Scientist: The target is a YmaF family protein from Eubacteriales: MYARNKQPDHDQRPHVHEYRNETSVDDRHRHRMEGITGPVVQVGNSHIHYLCGSTSFDDGHRHFYTDYTGPARYSRDDSHFHEYNGYVAHAGDPLHVHKYHDKTGPAIYSHFY

The starting design is a 66-residue minibinder: DPREEFVEALKEIMPEMAKHMDEEGLDLFFEMAIYLYPILTGEKIEPEKMTKENFKKFLKAFKKIQ

In silico complex, binder last:
Amino acid sequence: MYARNKQPDHDQRPHVHEYRNETSVDDRHRHRMEGITGPVVQVGNSHIHYLCGSTSFDDGHRHFYTDYTGPARYSRDDSHFHEYNGYVAHAGDPLHVHKYHDKTGPAIYSHFY
Amino acid sequence: DPREEFVEALKEIMPEMAKHMDEEGLDLFFEMAIYLYPILTGEKIEPEKMTKENFKKFLKAFKKIQ
């Protein structure tokens, strides 16, 4: 039997994060981004998550997005979050993009058998 | 092949998203679908047994949280 220990910079438990943000204002509007990330992707002694989806419907359109978060950032209570930033895909008339930059919520753990 | 089933489901339920994704994106979204399926649908199923109808159920739930 192996004792399970959490490394300082690595969460070995399977999990995902919720995220919610508003994009930059461009073309006189903005959109909401909201969803759940993919599972852990290990990178060195940390991890990142994939995220994809479409924005809220505003100004007659949506924007698609795909991205990776940055590495885990741990808080005082050993919970963690990830920063993420980027651009949504072009859409709208005239064609445009929006920027986003925010933090995920805390980890949502699940047990898979 | 569950990956092919997923891509077919994606093209039916979220055609604009499917057009946006390259092969790497499709691989990542497929892995995401496998992982999140029980969380979003409340059902457990072995990944190798998942069909297009399972993936369509996932994608409909996924769209609702967007």

How does it sit?

Colleague: The structures and outcomes here all come from computation, not experiment. The binder lays its helices across the target's strands and loops. Helix 2 gathers around target F64, while helix 3 runs from target Y50 past V16 to F112. Helix 4 meets target C52 and I36, and the binder's terminal Q66 hydrogen-bonds to target E34, S54 and Y65.

Scientist: Binder H20, in helix 2, rests against target F64. Does H20->F do anything to binding?

Colleague: Yes, it is predicted to strengthen it, and this variant becomes the current lead. F20 keeps target F64 and adds Y65, T66 and A89. A larger, nonpolar ring probably covers this partly aromatic patch better.

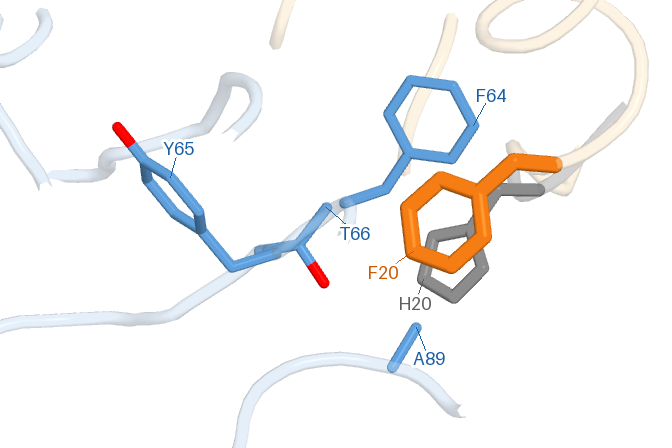
H20->F beside target F64, Y65, T66 and A89, with the old side chain gray, the new one orange and target residues blue. Each close-up shows one of several predicted models, with close polar atoms joined by dashes; the description keeps to bonds found in a majority of the models.

Scientist: In helix 4, binder F62 touches target C52 and G53. What is the expected outcome of F62->Y?

Colleague: Probably unchanged binding, so F62 stays. Tyrosine hydrogen-bonds to the backbone of target C52, perhaps an even trade for the earlier packing.

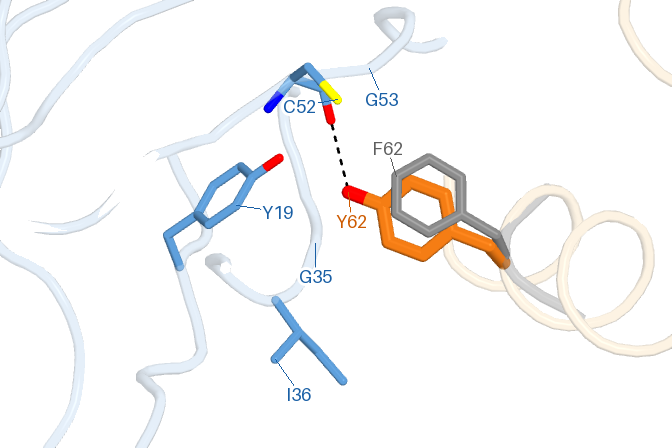
F62->Y with target Y19, G35, I36, C52 and G53.

Scientist: In helix 3, binder M32 lies over target T37, G38, Y50 and C52. Binder Y35 meets target P14, V16 and P39 and hydrogen-bonds to the H15 backbone. Would you expect M32->D with Y35->T to help engagement?

Colleague: No, they should hinder it greatly. The variant has no reliable predicted placement. Burying a charge and removing a ring could both be costly, but their effects can't be separated.

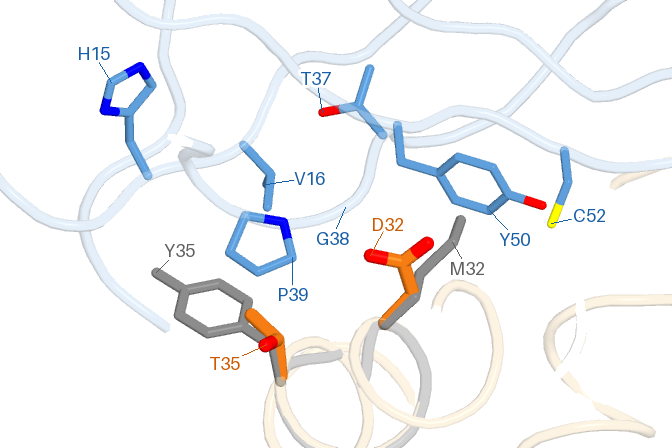
M32->D and Y35->T, overlaid on the earlier pose near target H15, V16, T37 and Y50.

Scientist: Binder F20 covers target F64, Y65, T66 and A89, while binder L40, in helix 3, grazes target I36. Is F20->N with L40->I predicted to strengthen or weaken binding?

Colleague: To weaken it sharply. N20 retains only target F64, I40 has no lasting contact, and binder M32 loses target C52. I suspect the missing ring, though the substitution at 40 may contribute.

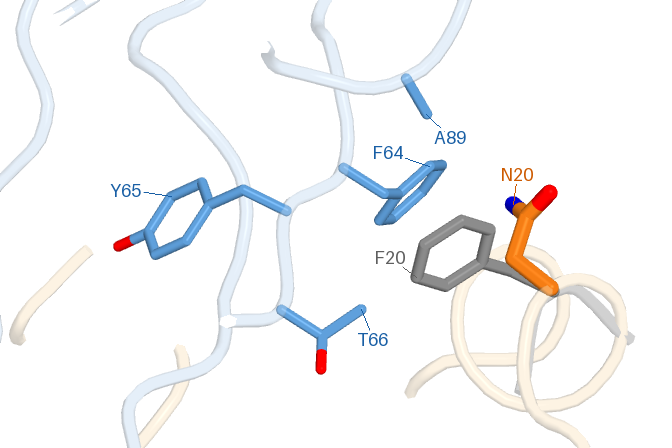
F20->N with target F64, Y65, T66 and A89.

Scientist: Binder L36, in helix 3, sits against target V16 and I36. Does L36->F compromise recognition?

Colleague: Yes, predicted recognition suffers badly. F36 keeps both partners, and binder E24 gains a hydrogen bond to target Y68. However, binder M32 loses target T37 and C52, and binder Y35 loses target P14. The bulkier ring may push its neighbors out of place.

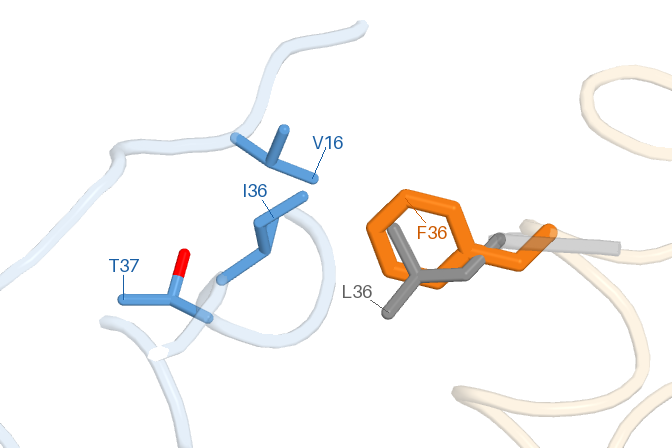
L36->F with target V16, I36 and T37.

Scientist: Binder E16, in helix 2, leans on target F64. Does E16->L affect binding at all?

Colleague: Yes, it greatly weakens modelled binding, leaving no dependable bound arrangement. Leucine might seem a natural partner for an aromatic ring, so that contact doesn't explain the result.

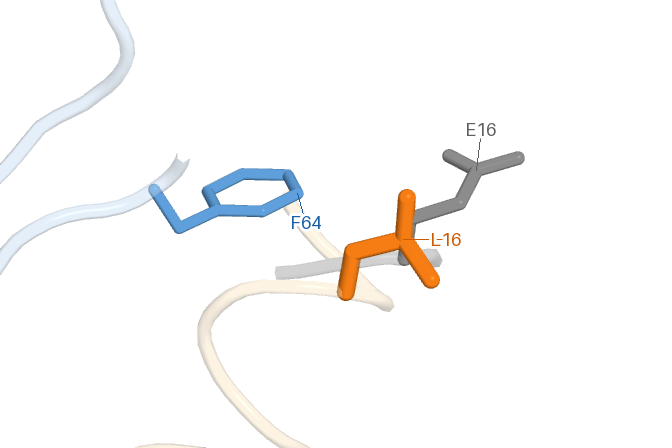
E16->L beside target F64.

Scientist: Binder K44, in a loop, and E53, in helix 4, have no consistent target contact in the current lead. What do you expect from K44->Y with E53->K?

Colleague: Probably improved binding, and both carry forward into the current lead. Y44 meets target F112, while K53 has no regular partner. The backbones of binder I34 and Y35 now hydrogen-bond to target Y113, and binder M32 reaches target L51. The new ring may steady the target's tail, but neither substitution appears alone, so neither can take the credit.

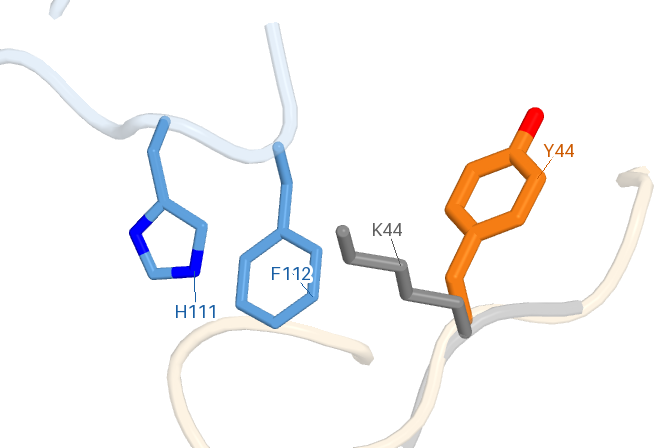
K44->Y with target H111 and F112.

Scientist: Binder I39, in helix 3, contacts target S110. Should I39->T help the binder engage?

Colleague: No, it is expected to hinder engagement. T39 only brushes target F112. Binder Y44 loses target F112 and binder M32 loses target L51, although binder E24 and F62 gain target Y68 and G53, respectively. A smaller, polar side chain may support the target's tail less well.

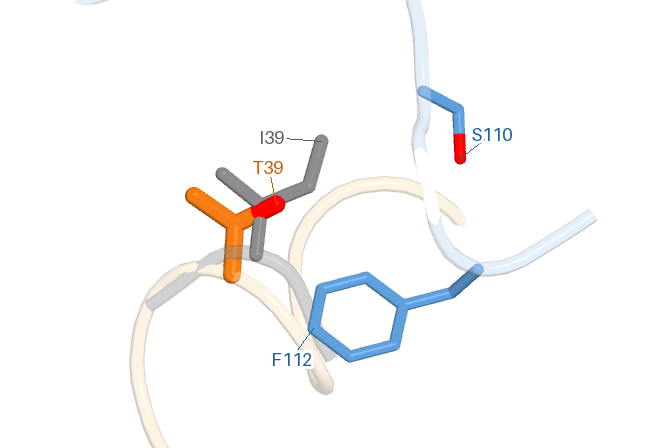
I39->T with target S110 and F112.

Scientist: Binder L28, early in helix 3, touches target Y50 and Y68. Is L28->P predicted to strengthen or weaken binding?

Colleague: To strengthen it, making this the current lead. P28 keeps only target Y50, which binder F29 now also reaches, while binder M32 loses target L51. Proline often disrupts helices but is tolerated near their starts, where it may help settle this one against the target.

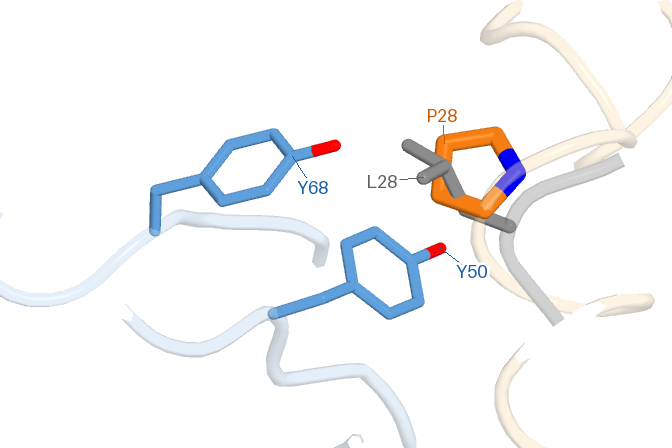
L28->P with target Y50 and Y68.

Scientist: Binder F20 covers the patch around target F64, and binder Y35 contacts target P14, H15, V16, P39 and Y113. Does F20->I with Y35->M compromise recognition?

Colleague: Yes, severely in the prediction, and no convincing complex emerges. Both replacements are hydrophobic, which suggests that ring shape matters at one or both positions.

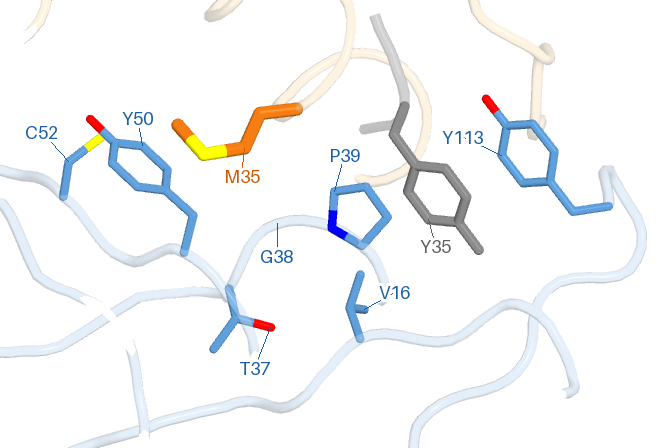
Y35->M, overlaid on the earlier pose near target V16, P39 and Y113.

Scientist: Binder M32 spans target T37, G38, Y50 and C52, and binder L40 just reaches target I36. Does M32->L with L40->W change binding?

Colleague: Yes, computed binding is far weaker, and the binder's position becomes uncertain. Branched leucine may fit poorly where flexible methionine lies, or tryptophan may crowd the interface edge.

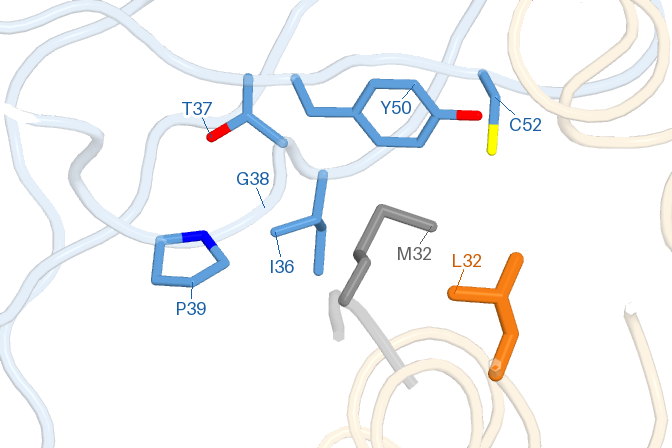
M32->L, overlaid on the earlier pose near target T37, G38, Y50 and C52.

Scientist: Back at binder I39, against target S110, what is the expected outcome of I39->S?

Colleague: Probably much diminished binding. S39 holds no stable contact, the backbone hydrogen bonds from binder I34 and Y35 to target Y113 disappear, and binder P38 loses target F112. As with threonine, losing nonpolar bulk seems to loosen the hold on the tail.

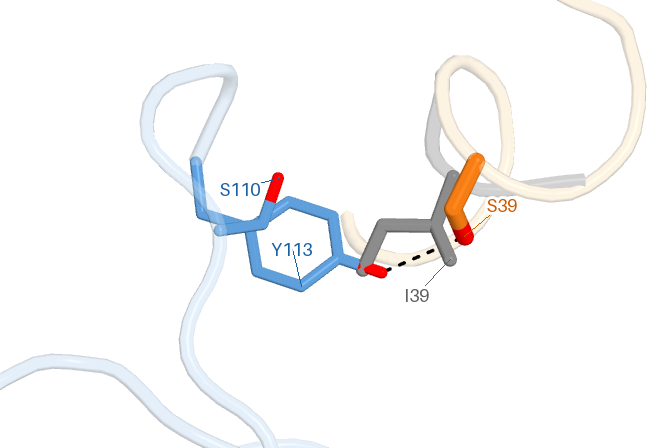
I39->S with target S110 and Y113.

Scientist: Binder I65, in helix 4, rests on target I36. Would you expect I65->M to help?

Colleague: No, predicted engagement is about the same, so I65 stays. Methionine touches target G35 as well as I36, but either hydrophobic side chain seems adequate here.

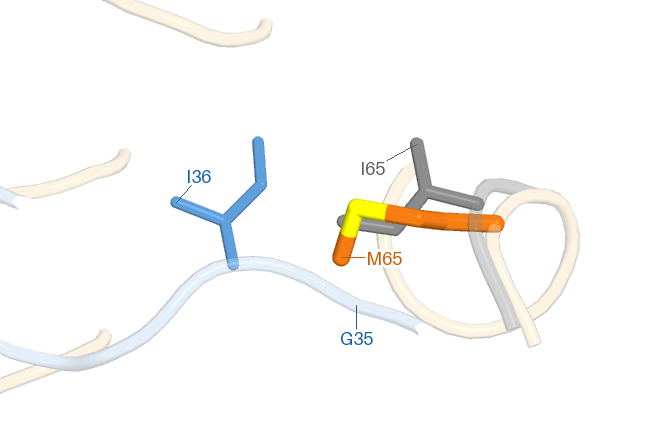
I65->M with target G35 and I36.

Scientist: Binder E24, in helix 2, lies against target T66 and hydrogen-bonds to it. Is E24->N predicted to strengthen or weaken binding?

Colleague: To weaken it greatly, with no trustworthy placement. Asparagine is shorter and uncharged, so glutamate's reach or its charge may be needed.

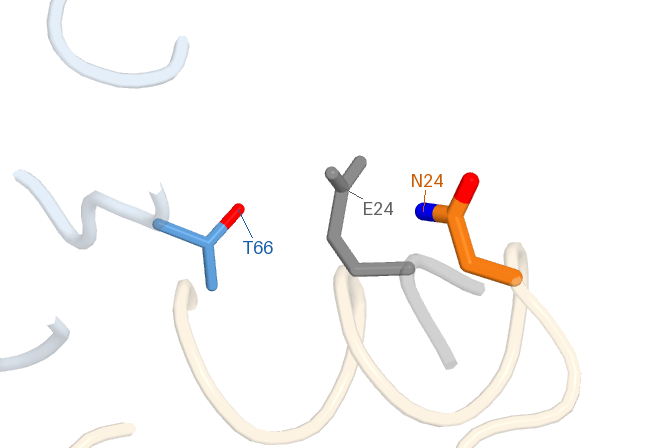
E24->N, overlaid on the earlier pose beside target T66.

Scientist: Does I39->V, at the binder's contact with target S110, compromise recognition?

Colleague: No, predicted recognition is essentially unaffected, and the current lead keeps I39. Valine lightly touches target S110 and F112. It is close to threonine in size yet fares better, suggesting that nonpolar character matters here.

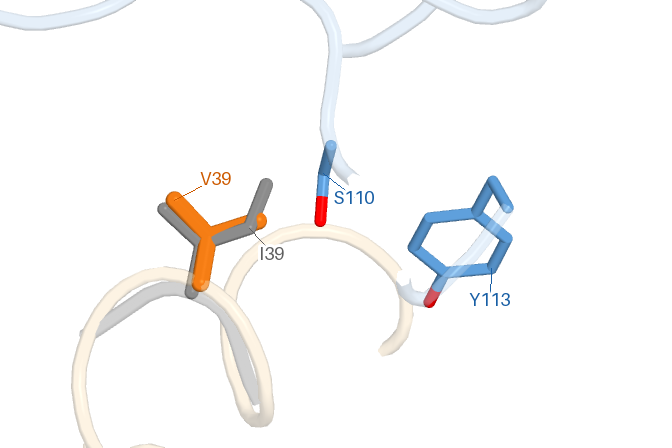
I39->V with target S110 and Y113.

Scientist: Binder M32 still lies across target T37, G38, Y50 and C52. Does M32->Y alone do anything to binding?

Colleague: Yes, it is predicted to weaken it drastically, and no clear binding mode remains. A rigid ring probably can't fit so close to the target's backbone.

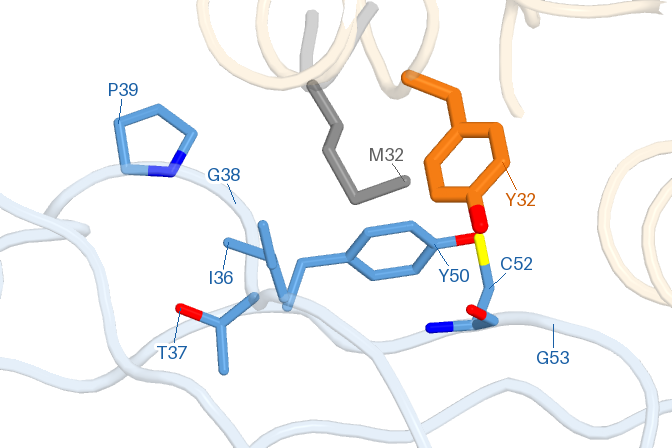
M32->Y, overlaid on the earlier pose near target T37, G38, Y50 and C52.

Scientist: Binder F29, in helix 3, shares target Y50 and C52 with binder M32. What do you expect from F29->Y with M32->F?

Colleague: Probably far weaker binding, with the complex poorly defined. That fits a ring being unwelcome at 32, though the added hydroxyl at 29 could also hurt.

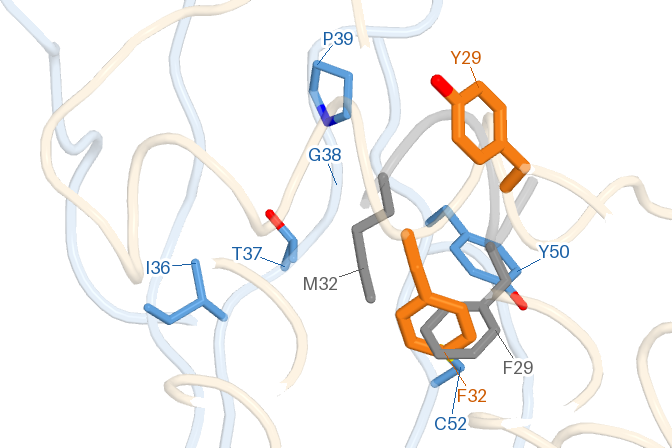
F29->Y and M32->F, overlaid on the earlier pose near target T37, G38, Y50 and C52.

Scientist: Binder E16 still touches target F64. Would you expect E16->L to help in the current lead?

Colleague: No, it should hinder engagement severely here too, again without a reliable placement. Glutamate's charge or polarity may matter, but the contacts don't show how.

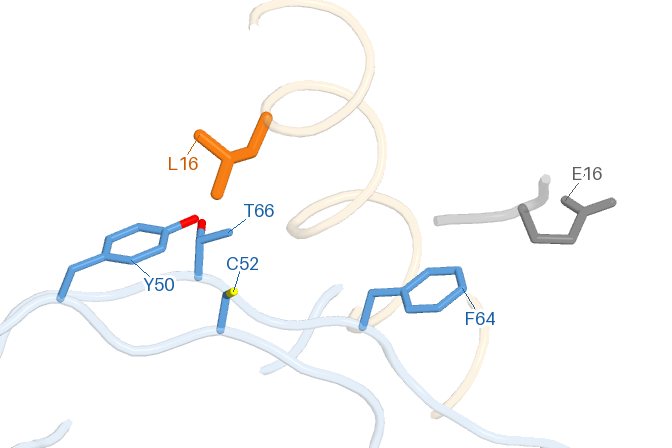
E16->L, overlaid on the earlier pose near target Y50, C52, F64 and T66.

Scientist: Binder L36 still meets target V16 and I36. In the current lead, is L36->F predicted to strengthen or weaken binding?

Colleague: To weaken it, by a smaller margin than before. F36 keeps its partners and binder I39 gains target Y113, but binder M32 again loses target T37 and C52, and binder Y35 loses target P14. The repeated losses support crowding as the cause.

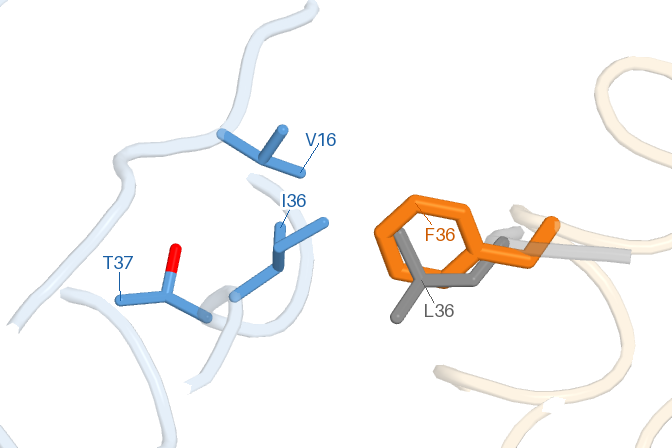
L36->F beside target V16, I36 and T37.

Scientist: Which design comes out best overall?

Colleague: The one carrying H20->F, L28->P, K44->Y and E53->K. It has a confidently modelled interface and is predicted to bind far better than the start. Its sequence is: DPREEFVEALKEIMPEMAKFMDEEGLDPFFEMAIYLYPILTGEYIEPEKMTKKNFKKFLKAFKKIQ

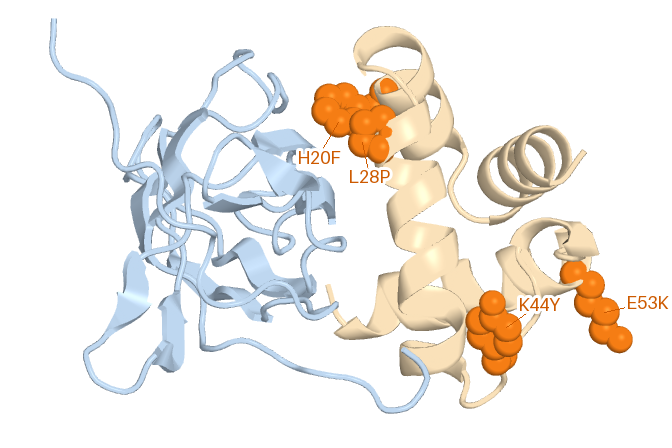
The whole final complex, with the target pale blue, the binder pale orange and side chains that differ from the start as orange spheres.

Scientist: So what does this target want from a binder?

Colleague: The predictions favor a closely fitted, largely nonpolar face. On binder helix 2, that means phenylalanine at 20 over target F64 through T66, flanked by glutamates at 16 and 24. On helix 3, they favor proline at 28 beside target Y50, flexible methionine at 32 across target T37, G38 and C52, and leucine at 36 against target V16 and I36. Binder F29 and Y35 look worth keeping, though they change only alongside other substitutions.

For the target's tail, from S110 to Y113, they favor isoleucine or valine at binder 39, and tyrosine at 44 together with lysine at 53. Helix 4 is more forgiving, accepting tyrosine at 62 or methionine at 65 without a clear gain.

They argue against rings at binder 32 or 36, small polar residues at 39, leucine at 16 and asparagine at 24. Extra bulk seems useful where it reaches more target surface without dislodging the contacts beside it.